The target is a DUF35 domain-containing protein from Catenulispora.

Target sequence: MTRPLPVTGRDNAYYWEGVAKGDVLIQKCTACGSLRHPPSPMCPDCQSLDWTTVKATGHAVLHSYTICHHPLPPWEEGPYAVVLIDLDMEDSDARPRIVCGTRGIANEDLRIEMPLSLVFEDGLVFAGPAQEGGAP

Starting minibinder sequence: GPRPASPEEYRAALRELRRLAQLVLANPKDEEAKRALREKAREIWEKYGPFDFESKINEDDALILIAYTGASIFFGFF

This is the structural model for those sequences.
Amino acid sequence: MTRPLPVTGRDNAYYWEGVAKGDVLIQKCTACGSLRHPPSPMCPDCQSLDWTTVKATGHAVLHSYTICHHPLPPWEEGPYAVVLIDLDMEDSDARPRIVCGTRGIANEDLRIEMPLSLVFEDGLVFAGPAQEGGAP
Amino acid sequence: GPRPASPEEYRAALRELRRLAQLVLANPKDEEAKRALREKAREIWEKYGPFDFESKINEDDALILIAYTGASIFFGFF
């Protein structure tokens, strides 16, 4: 059974196209410099409609998680983790937070504040074990 | 126990739950959005639950994660 892919639209296409290329791109307001995620057409800090993107380095830190035991979607074979992670960003000290799943980390090994690396699979991004050198 | 609702009604409820979770994630100080998220989660839990989640985190983070998990059952993405 195959996990459905995101439906992209004008406001989120940059994100999913980035993920498909192995990048996590975050909106940056060009008027005030604020980073934001999830995708939004208007800056919450200054109401500007002008933005560009900045790229995550591929490193992250676990902020929090949950383990879902039930219900299980068809593409999950057992209890699975859903996590909030704080992204390390190129050229910014901000740490945008995103929701994703995990790959290559046993549920019992999850620890708040553990280092993570991003893993890209099937048009999605996941939190994986930390890797030396920050491979994309 | 809970019983199946119409697929359209359930999907709409989960989409709204995710929308509220996105508002809280974008602005964690938005107490109105947090209240709305809790209320919507309770409604869904009563009508379609129960769900079995294991969390050792604050309630607001747990609700965001549960909302995204529920929506991903049908939409498959975060």

All structures and outcomes here are computed predictions, not assay measurements.

## Variant 1

L25→V + Y68→L + F77→Y is a predicted loss for binding. In the parent, here the starting design, L25 contacts target P38 and R97, Y68 contacts target V99, and F77 contacts target P6 and W16. The variant cannot be placed reliably on the target, and no single mutation can be blamed.

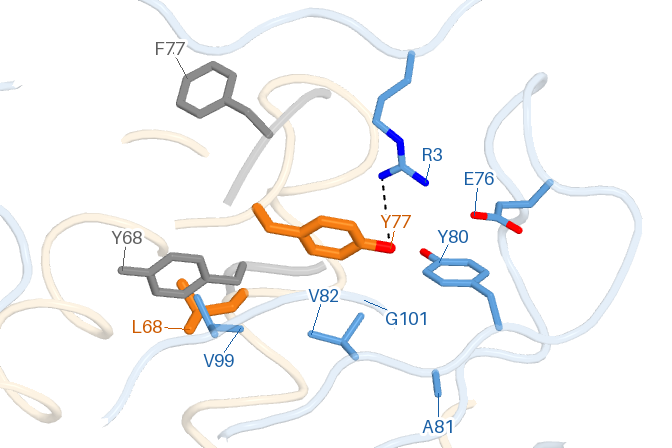
F77→Y and Y68→L near target R3, Y80, V82 and V99, with old side chains gray, new ones orange and target residues blue. Each close-up shows one of several predicted models, with close polar atoms joined by dashes; the discussion ignores those that don't recur across predictions.

## Variant 2

Predicted binding strength for D52→Q is lower than for the parent. Binder D52, in the strand, lies against target H69 and H70 and hydrogen-bonds to them backbone to backbone. Glutamine could in principle keep those bonds, so aspartate's charge or shorter length may matter, but the new binding mode is uncertain.

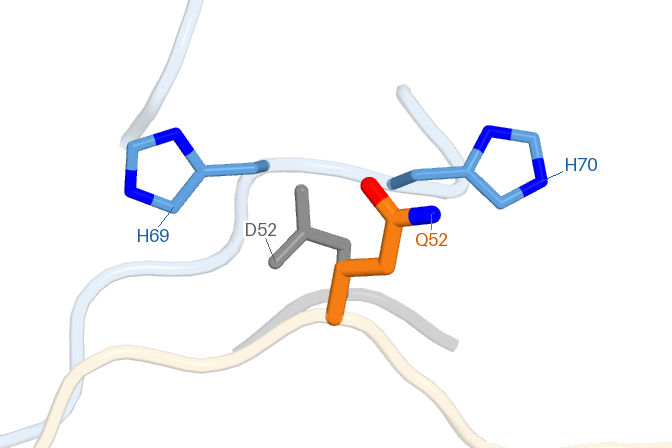
D52→Q beside target H69 and H70.

## Variant 3

With L65→W, the binder is expected to bind less tightly. L65, in the binder's third helix, sits against target strand residues S64–T66 and V82–L84. No dependable complex is predicted, plausibly because the indole is too bulky for this closely packed site.

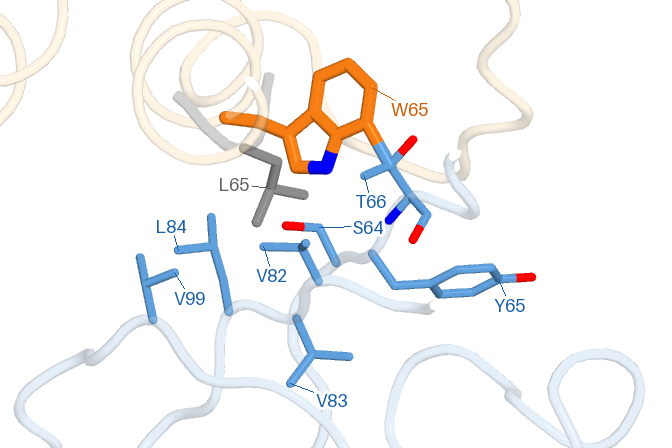
L65→W among target S64–T66, V82–L84 and V99.

## Variant 4

The binder bearing F51→P + F75→W + F77→R underperforms the parent in prediction. It gives up the aromatic rings that meet target P71 (F51) and target P6 and W16 (F77), and enlarges one that only grazes target P4 and L5 (F75). Lost nonpolar packing may contribute, although the variant's placement is unresolved.

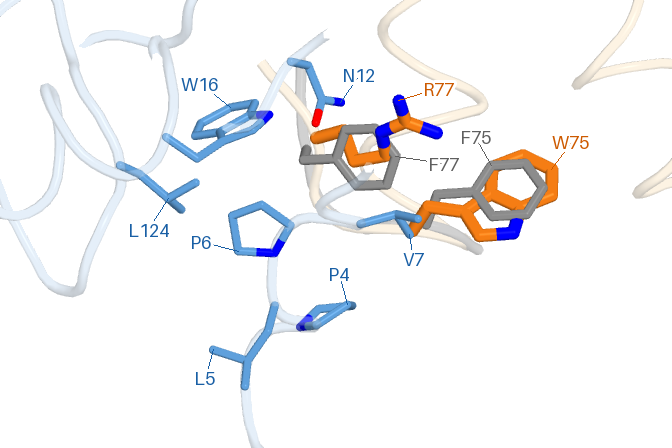
F77→R and F75→W near target P4, L5, P6 and W16.

## Variant 5

Q22→R registers as a computed improvement on the parent. Both side chains rest on target P38 from the binder's first helix, and binder N27 gains a contact with target P44. The longer, positively charged arginine may suit this target loop better, though no new salt bridge appears. Q22→R is carried forward.

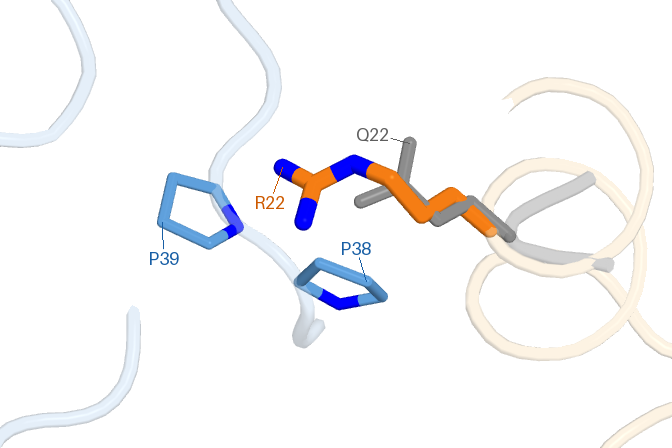
Q22→R beside target P38 and P39.

## Variant 6

The R42→E + P50→D + T69→I variant is modelled to engage the target less strongly than the new parent. Binder position 42 makes no persistent target contact with either residue. D50 hydrogen-bonds to target H70, which proline only brushed, while I69 keeps target C68 and V82 but loses Y80. The added hydrogen bond is not enough to make the combination favorable.

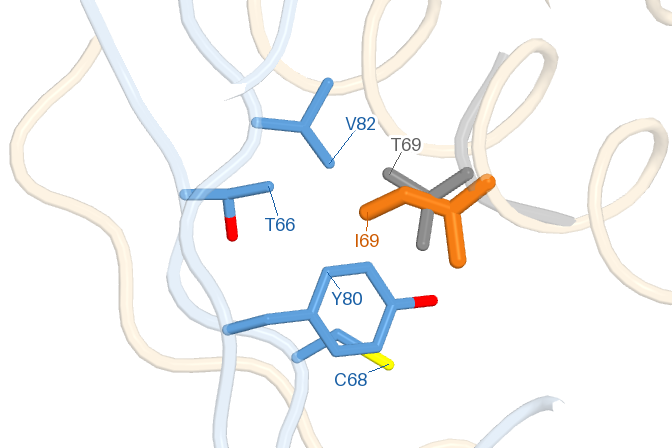
T69→I among target T66, C68, Y80 and V82.

## Variant 7

P50→D alone counts as a predicted loss. The binder's loop aspartate hydrogen-bonds to target H70, including through backbone, so the contacts do not explain the result. Losing proline's rigidity or desolvating a carboxylate may cost more than these bonds return.

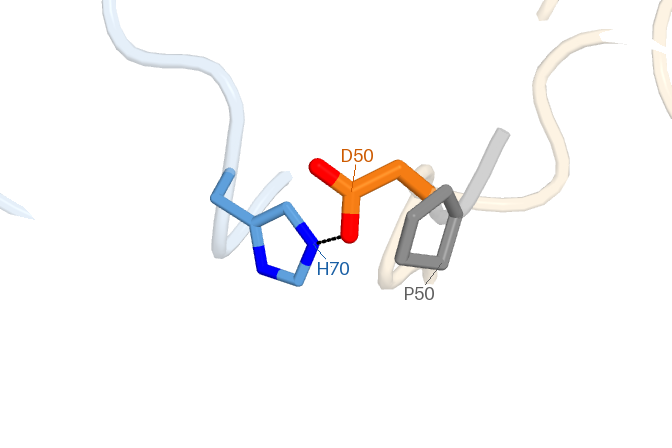
P50→D beside target H70.

## Variant 8

Computed binding strength for T69→I alone seems level with the parent. Like threonine, isoleucine contacts target C68, Y80 and V82. Elsewhere, binder N27, F53 and G76 lose their respective contacts with target P44, C68 and R3. The threonine hydroxyl appears dispensable, but the mutation is not adopted here.

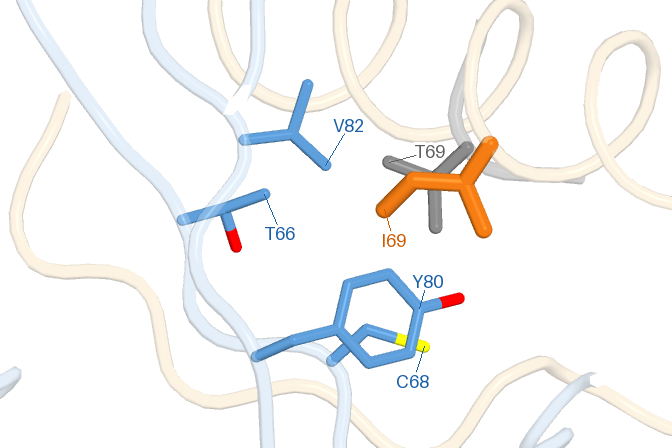
T69→I facing target T66, C68, Y80 and V82.

## Variant 9

With L65→E + Y68→F + F78→Y, weaker binding is expected. E65 retains only a glancing contact with target L84, F68 leaves target V99, and Y78 meets target P38 instead of V82, V99 and C100. The binder shifts, bringing its K56 to target I112 and its N58 to target H63 and S64. A charge in leucine's largely nonpolar site is a likely cause, though it is not isolated.

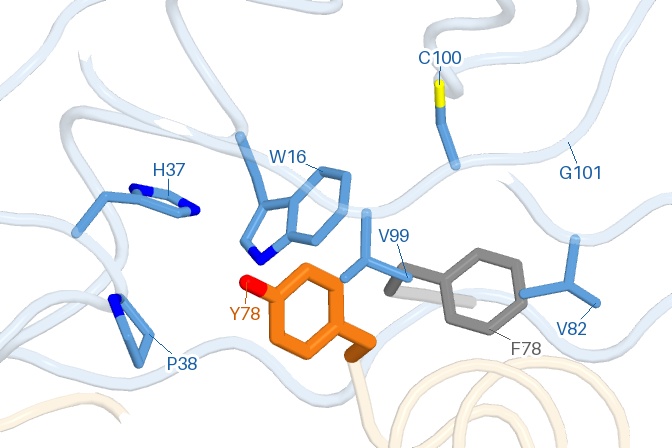
F78→Y with target P38, V82, V99 and C100.

## Variant 10

The binder bearing R22→F + F53→L + T69→S is predicted to fall far below the parent. The original residues contact target P38 (R22), target C68 (F53) and target C68, Y80 and V82 (T69). Shrinking two side chains around target C68 may loosen the packing there, but no trustworthy structure is available to check this.

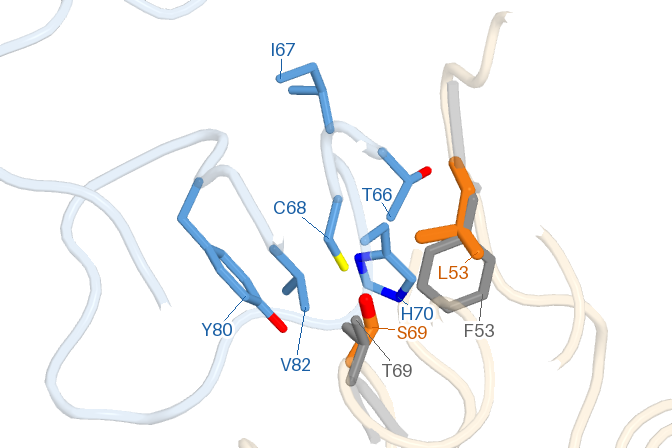
T69→S and F53→L near target T66, C68, Y80 and V82.

## Variant 11

L25→M + P50→A + F78→D registers as essentially no computed change. M25 exchanges target P38 and R97 for L84, I98 and V99, and A50 has no lasting target contact. D78 leaves target V82, V99 and C100 for contact with W16 and a backbone hydrogen bond to H37. Binder F77 moves from target P6 onto V82 and V99, which may compensate by keeping this nonpolar patch covered. The parent is retained.

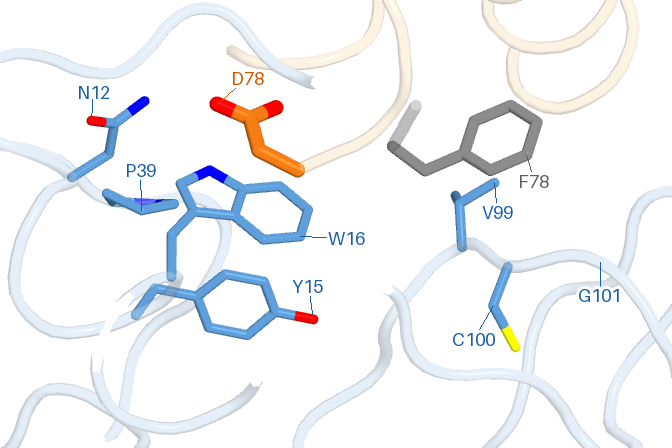
F78→D with target W16, V99 and C100.

## Variant 12

The R22→M + F53→I + S72→E variant engages the target less strongly in prediction. M22 still meets target P38, and I53 reaches target T66 as well as C68. Where serine hardly reached target W75 and Y80, E72 lies against both and forms a salt bridge with target R3, but it also approaches target E76. That repulsion, or the loss of binder R22, may outweigh the gains.

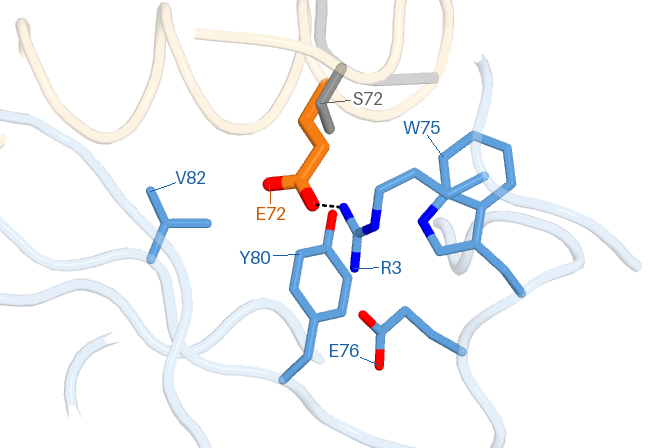
S72→E among target R3, W75, E76 and Y80.

## Variant 13

S55→I + Y68→L + T69→A is a predicted setback for binding. I55 loses serine's hydrogen bond to target T66, while L68 stays on target V99. A69 keeps target V82 and makes a backbone hydrogen bond to Y80, but no longer reaches C68. The lost serine bond and the thinner packing could both contribute.

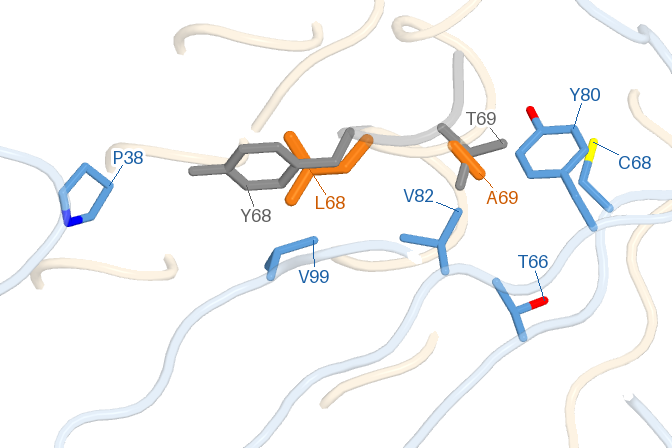
T69→A and Y68→L near target C68, Y80, V82 and V99.

## Variant 14

Modelled binding strength for R22→V is below the parent's. Valine still contacts target P38, and binder S55 adds packing against target T66. Binder N27 loses target P44, but it also does so in the neutral variant 8. Arginine's reach or charge, or valine's poorer fit in a helix, may therefore matter more.

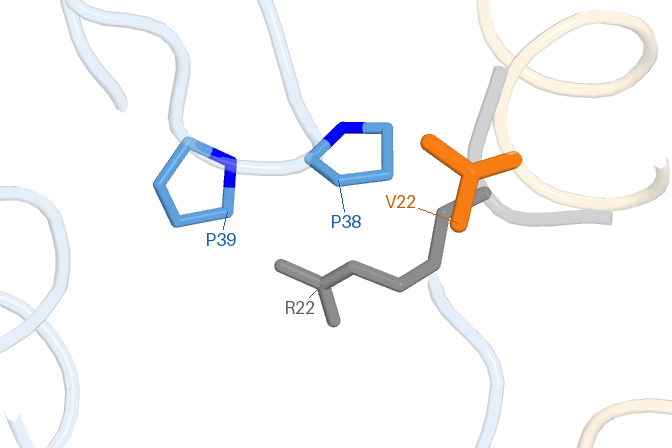
R22→V beside target P38 and P39.

## Variant 15

With F51→Y, the binder is expected to hold the target less tightly. Either ring rests on target P71, but binder N27 loses target P44 and binder G76 loses its backbone hydrogen bond to target R3. The hydroxyl finds no evident partner on the target, and the local contacts leave the decline unexplained.

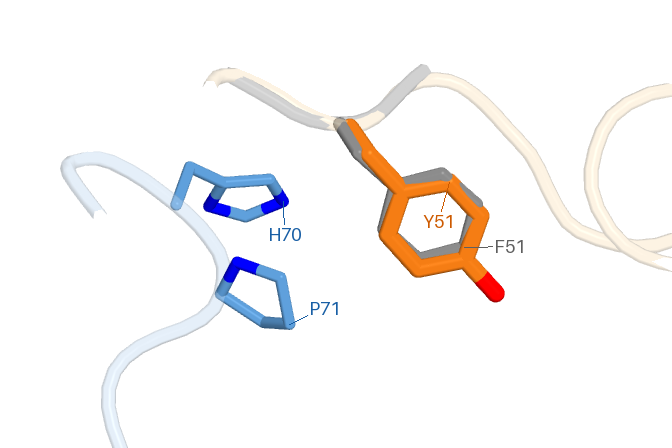
F51→Y beside target H70 and P71.

## Variant 16

The binder bearing A26→M + S55→D + L65→Y underperforms the parent by a wide predicted margin. In the parent, A26 only skims target H37, P38 and P44, S55 hydrogen-bonds to target T66, and L65 nestles against the target strands. The variant has no reliable docked arrangement. Crowding by tyrosine would be consistent with L65→W, although the other mutations may share the blame.

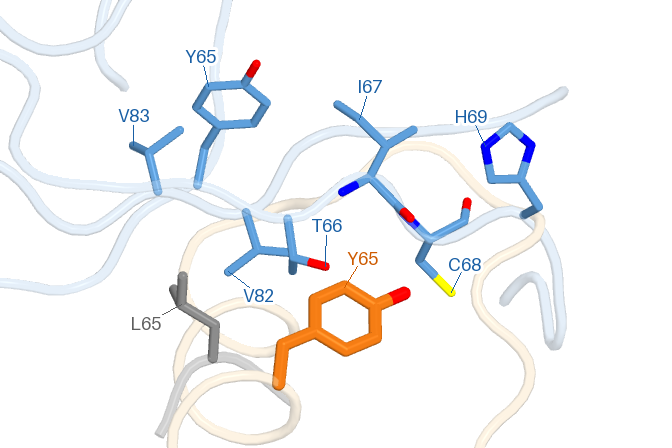
L65→Y, laid onto the parent's pose, near target Y65, T66, V82 and V83.

## Variant 17

E39→D + I57→G + T69→I registers as a large computed improvement. Binder position 39 makes no stable target contact before or after, G57 largely withdraws from target S64, and I69 trades target Y80 for T66 while keeping C68 and V82. Binder K56 gains target I112 and binder L65 gains target V99, whereas binder D61, I73 and G76 lose target S64, P71 and R3, respectively.

Because T69→I alone is neutral in the same parent, the gain seems to need at least one of the other mutations. Glycine may let the loop after the binder's strand relax so that its neighbors seat better, but this is not tested separately. All three mutations are carried forward.

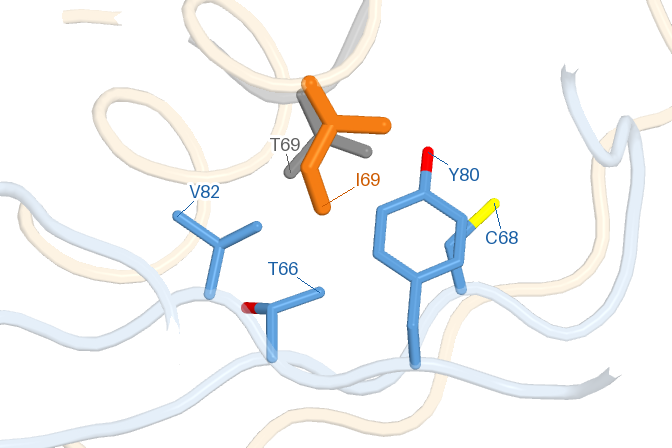
T69→I against target T66, C68, Y80 and V82.

## Variant 18

The R22→E + D52→L + F77→W variant is predicted to engage the target far less strongly than the new parent. E22 keeps target P38, L52 keeps the backbone pairing with target H69 and H70, and W77 keeps target L124 while adding R3. These contacts do not account for the drop, but it agrees with the single mutations that favor arginine at binder position 22 and aspartate at 52.

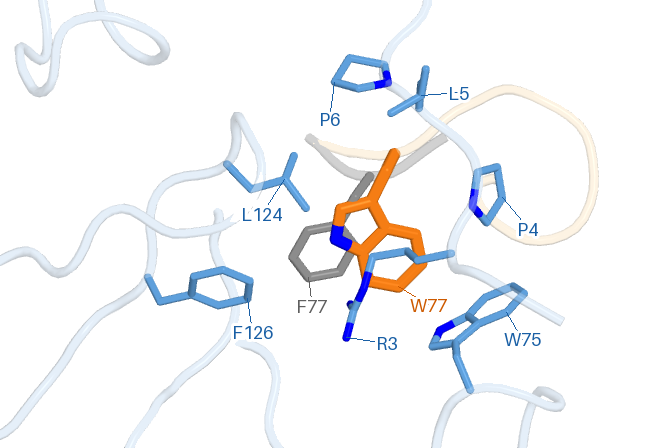
F77→W near target R3, P6 and L124.

## Design implications

The best design overall is variant 17, which carries Q22→R + E39→D + I57→G + T69→I. It is predicted to bind far better than the start, through a confidently modelled interface.

Final sequence: GPRPASPEEYRAALRELRRLARLVLANPKDEEAKRALRDKAREIWEKYGPFDFESKGNEDDALILIAYIGASIFFGFF

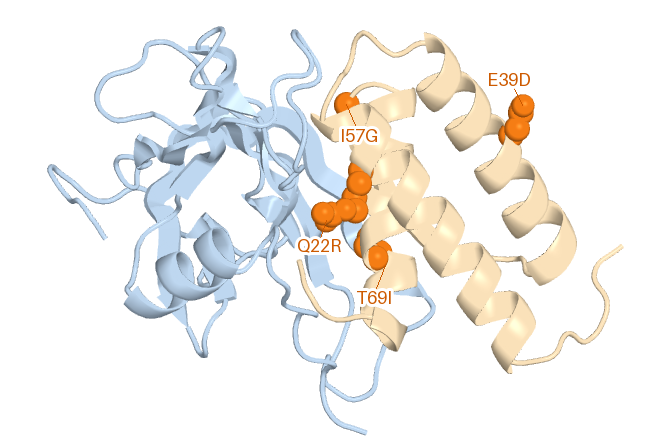
The final complex, with the target pale blue, the binder pale orange and side chains that differ from the start as orange spheres.

The predictions favor a binder that pairs with the target's Y65–H70 strand and covers the adjoining nonpolar surface. Binder D52, E54 and K56 supply the backbone pairing, supported by hydrogen bonds from S55 to target T66 and from D61 to target H63. Binder L65 anchors the packing over target V82–L84 and V99, flanked by Y68, F78 and a β-branched residue at 69. Isoleucine there brings a gain only in the combination with D39 and G57.

Around this core, the predictions favor binder arginine at 22 against target P38, proline at 50, phenylalanine at 51 against target P71, and aspartate at 52. Binder F78 appears replaceable when other nonpolar side chains take over its patch. The changes to avoid are aromatic or acidic residues at binder position 65, replacing binder R22 or D52, and trading binder P50 for aspartate, despite the hydrogen bonds it adds.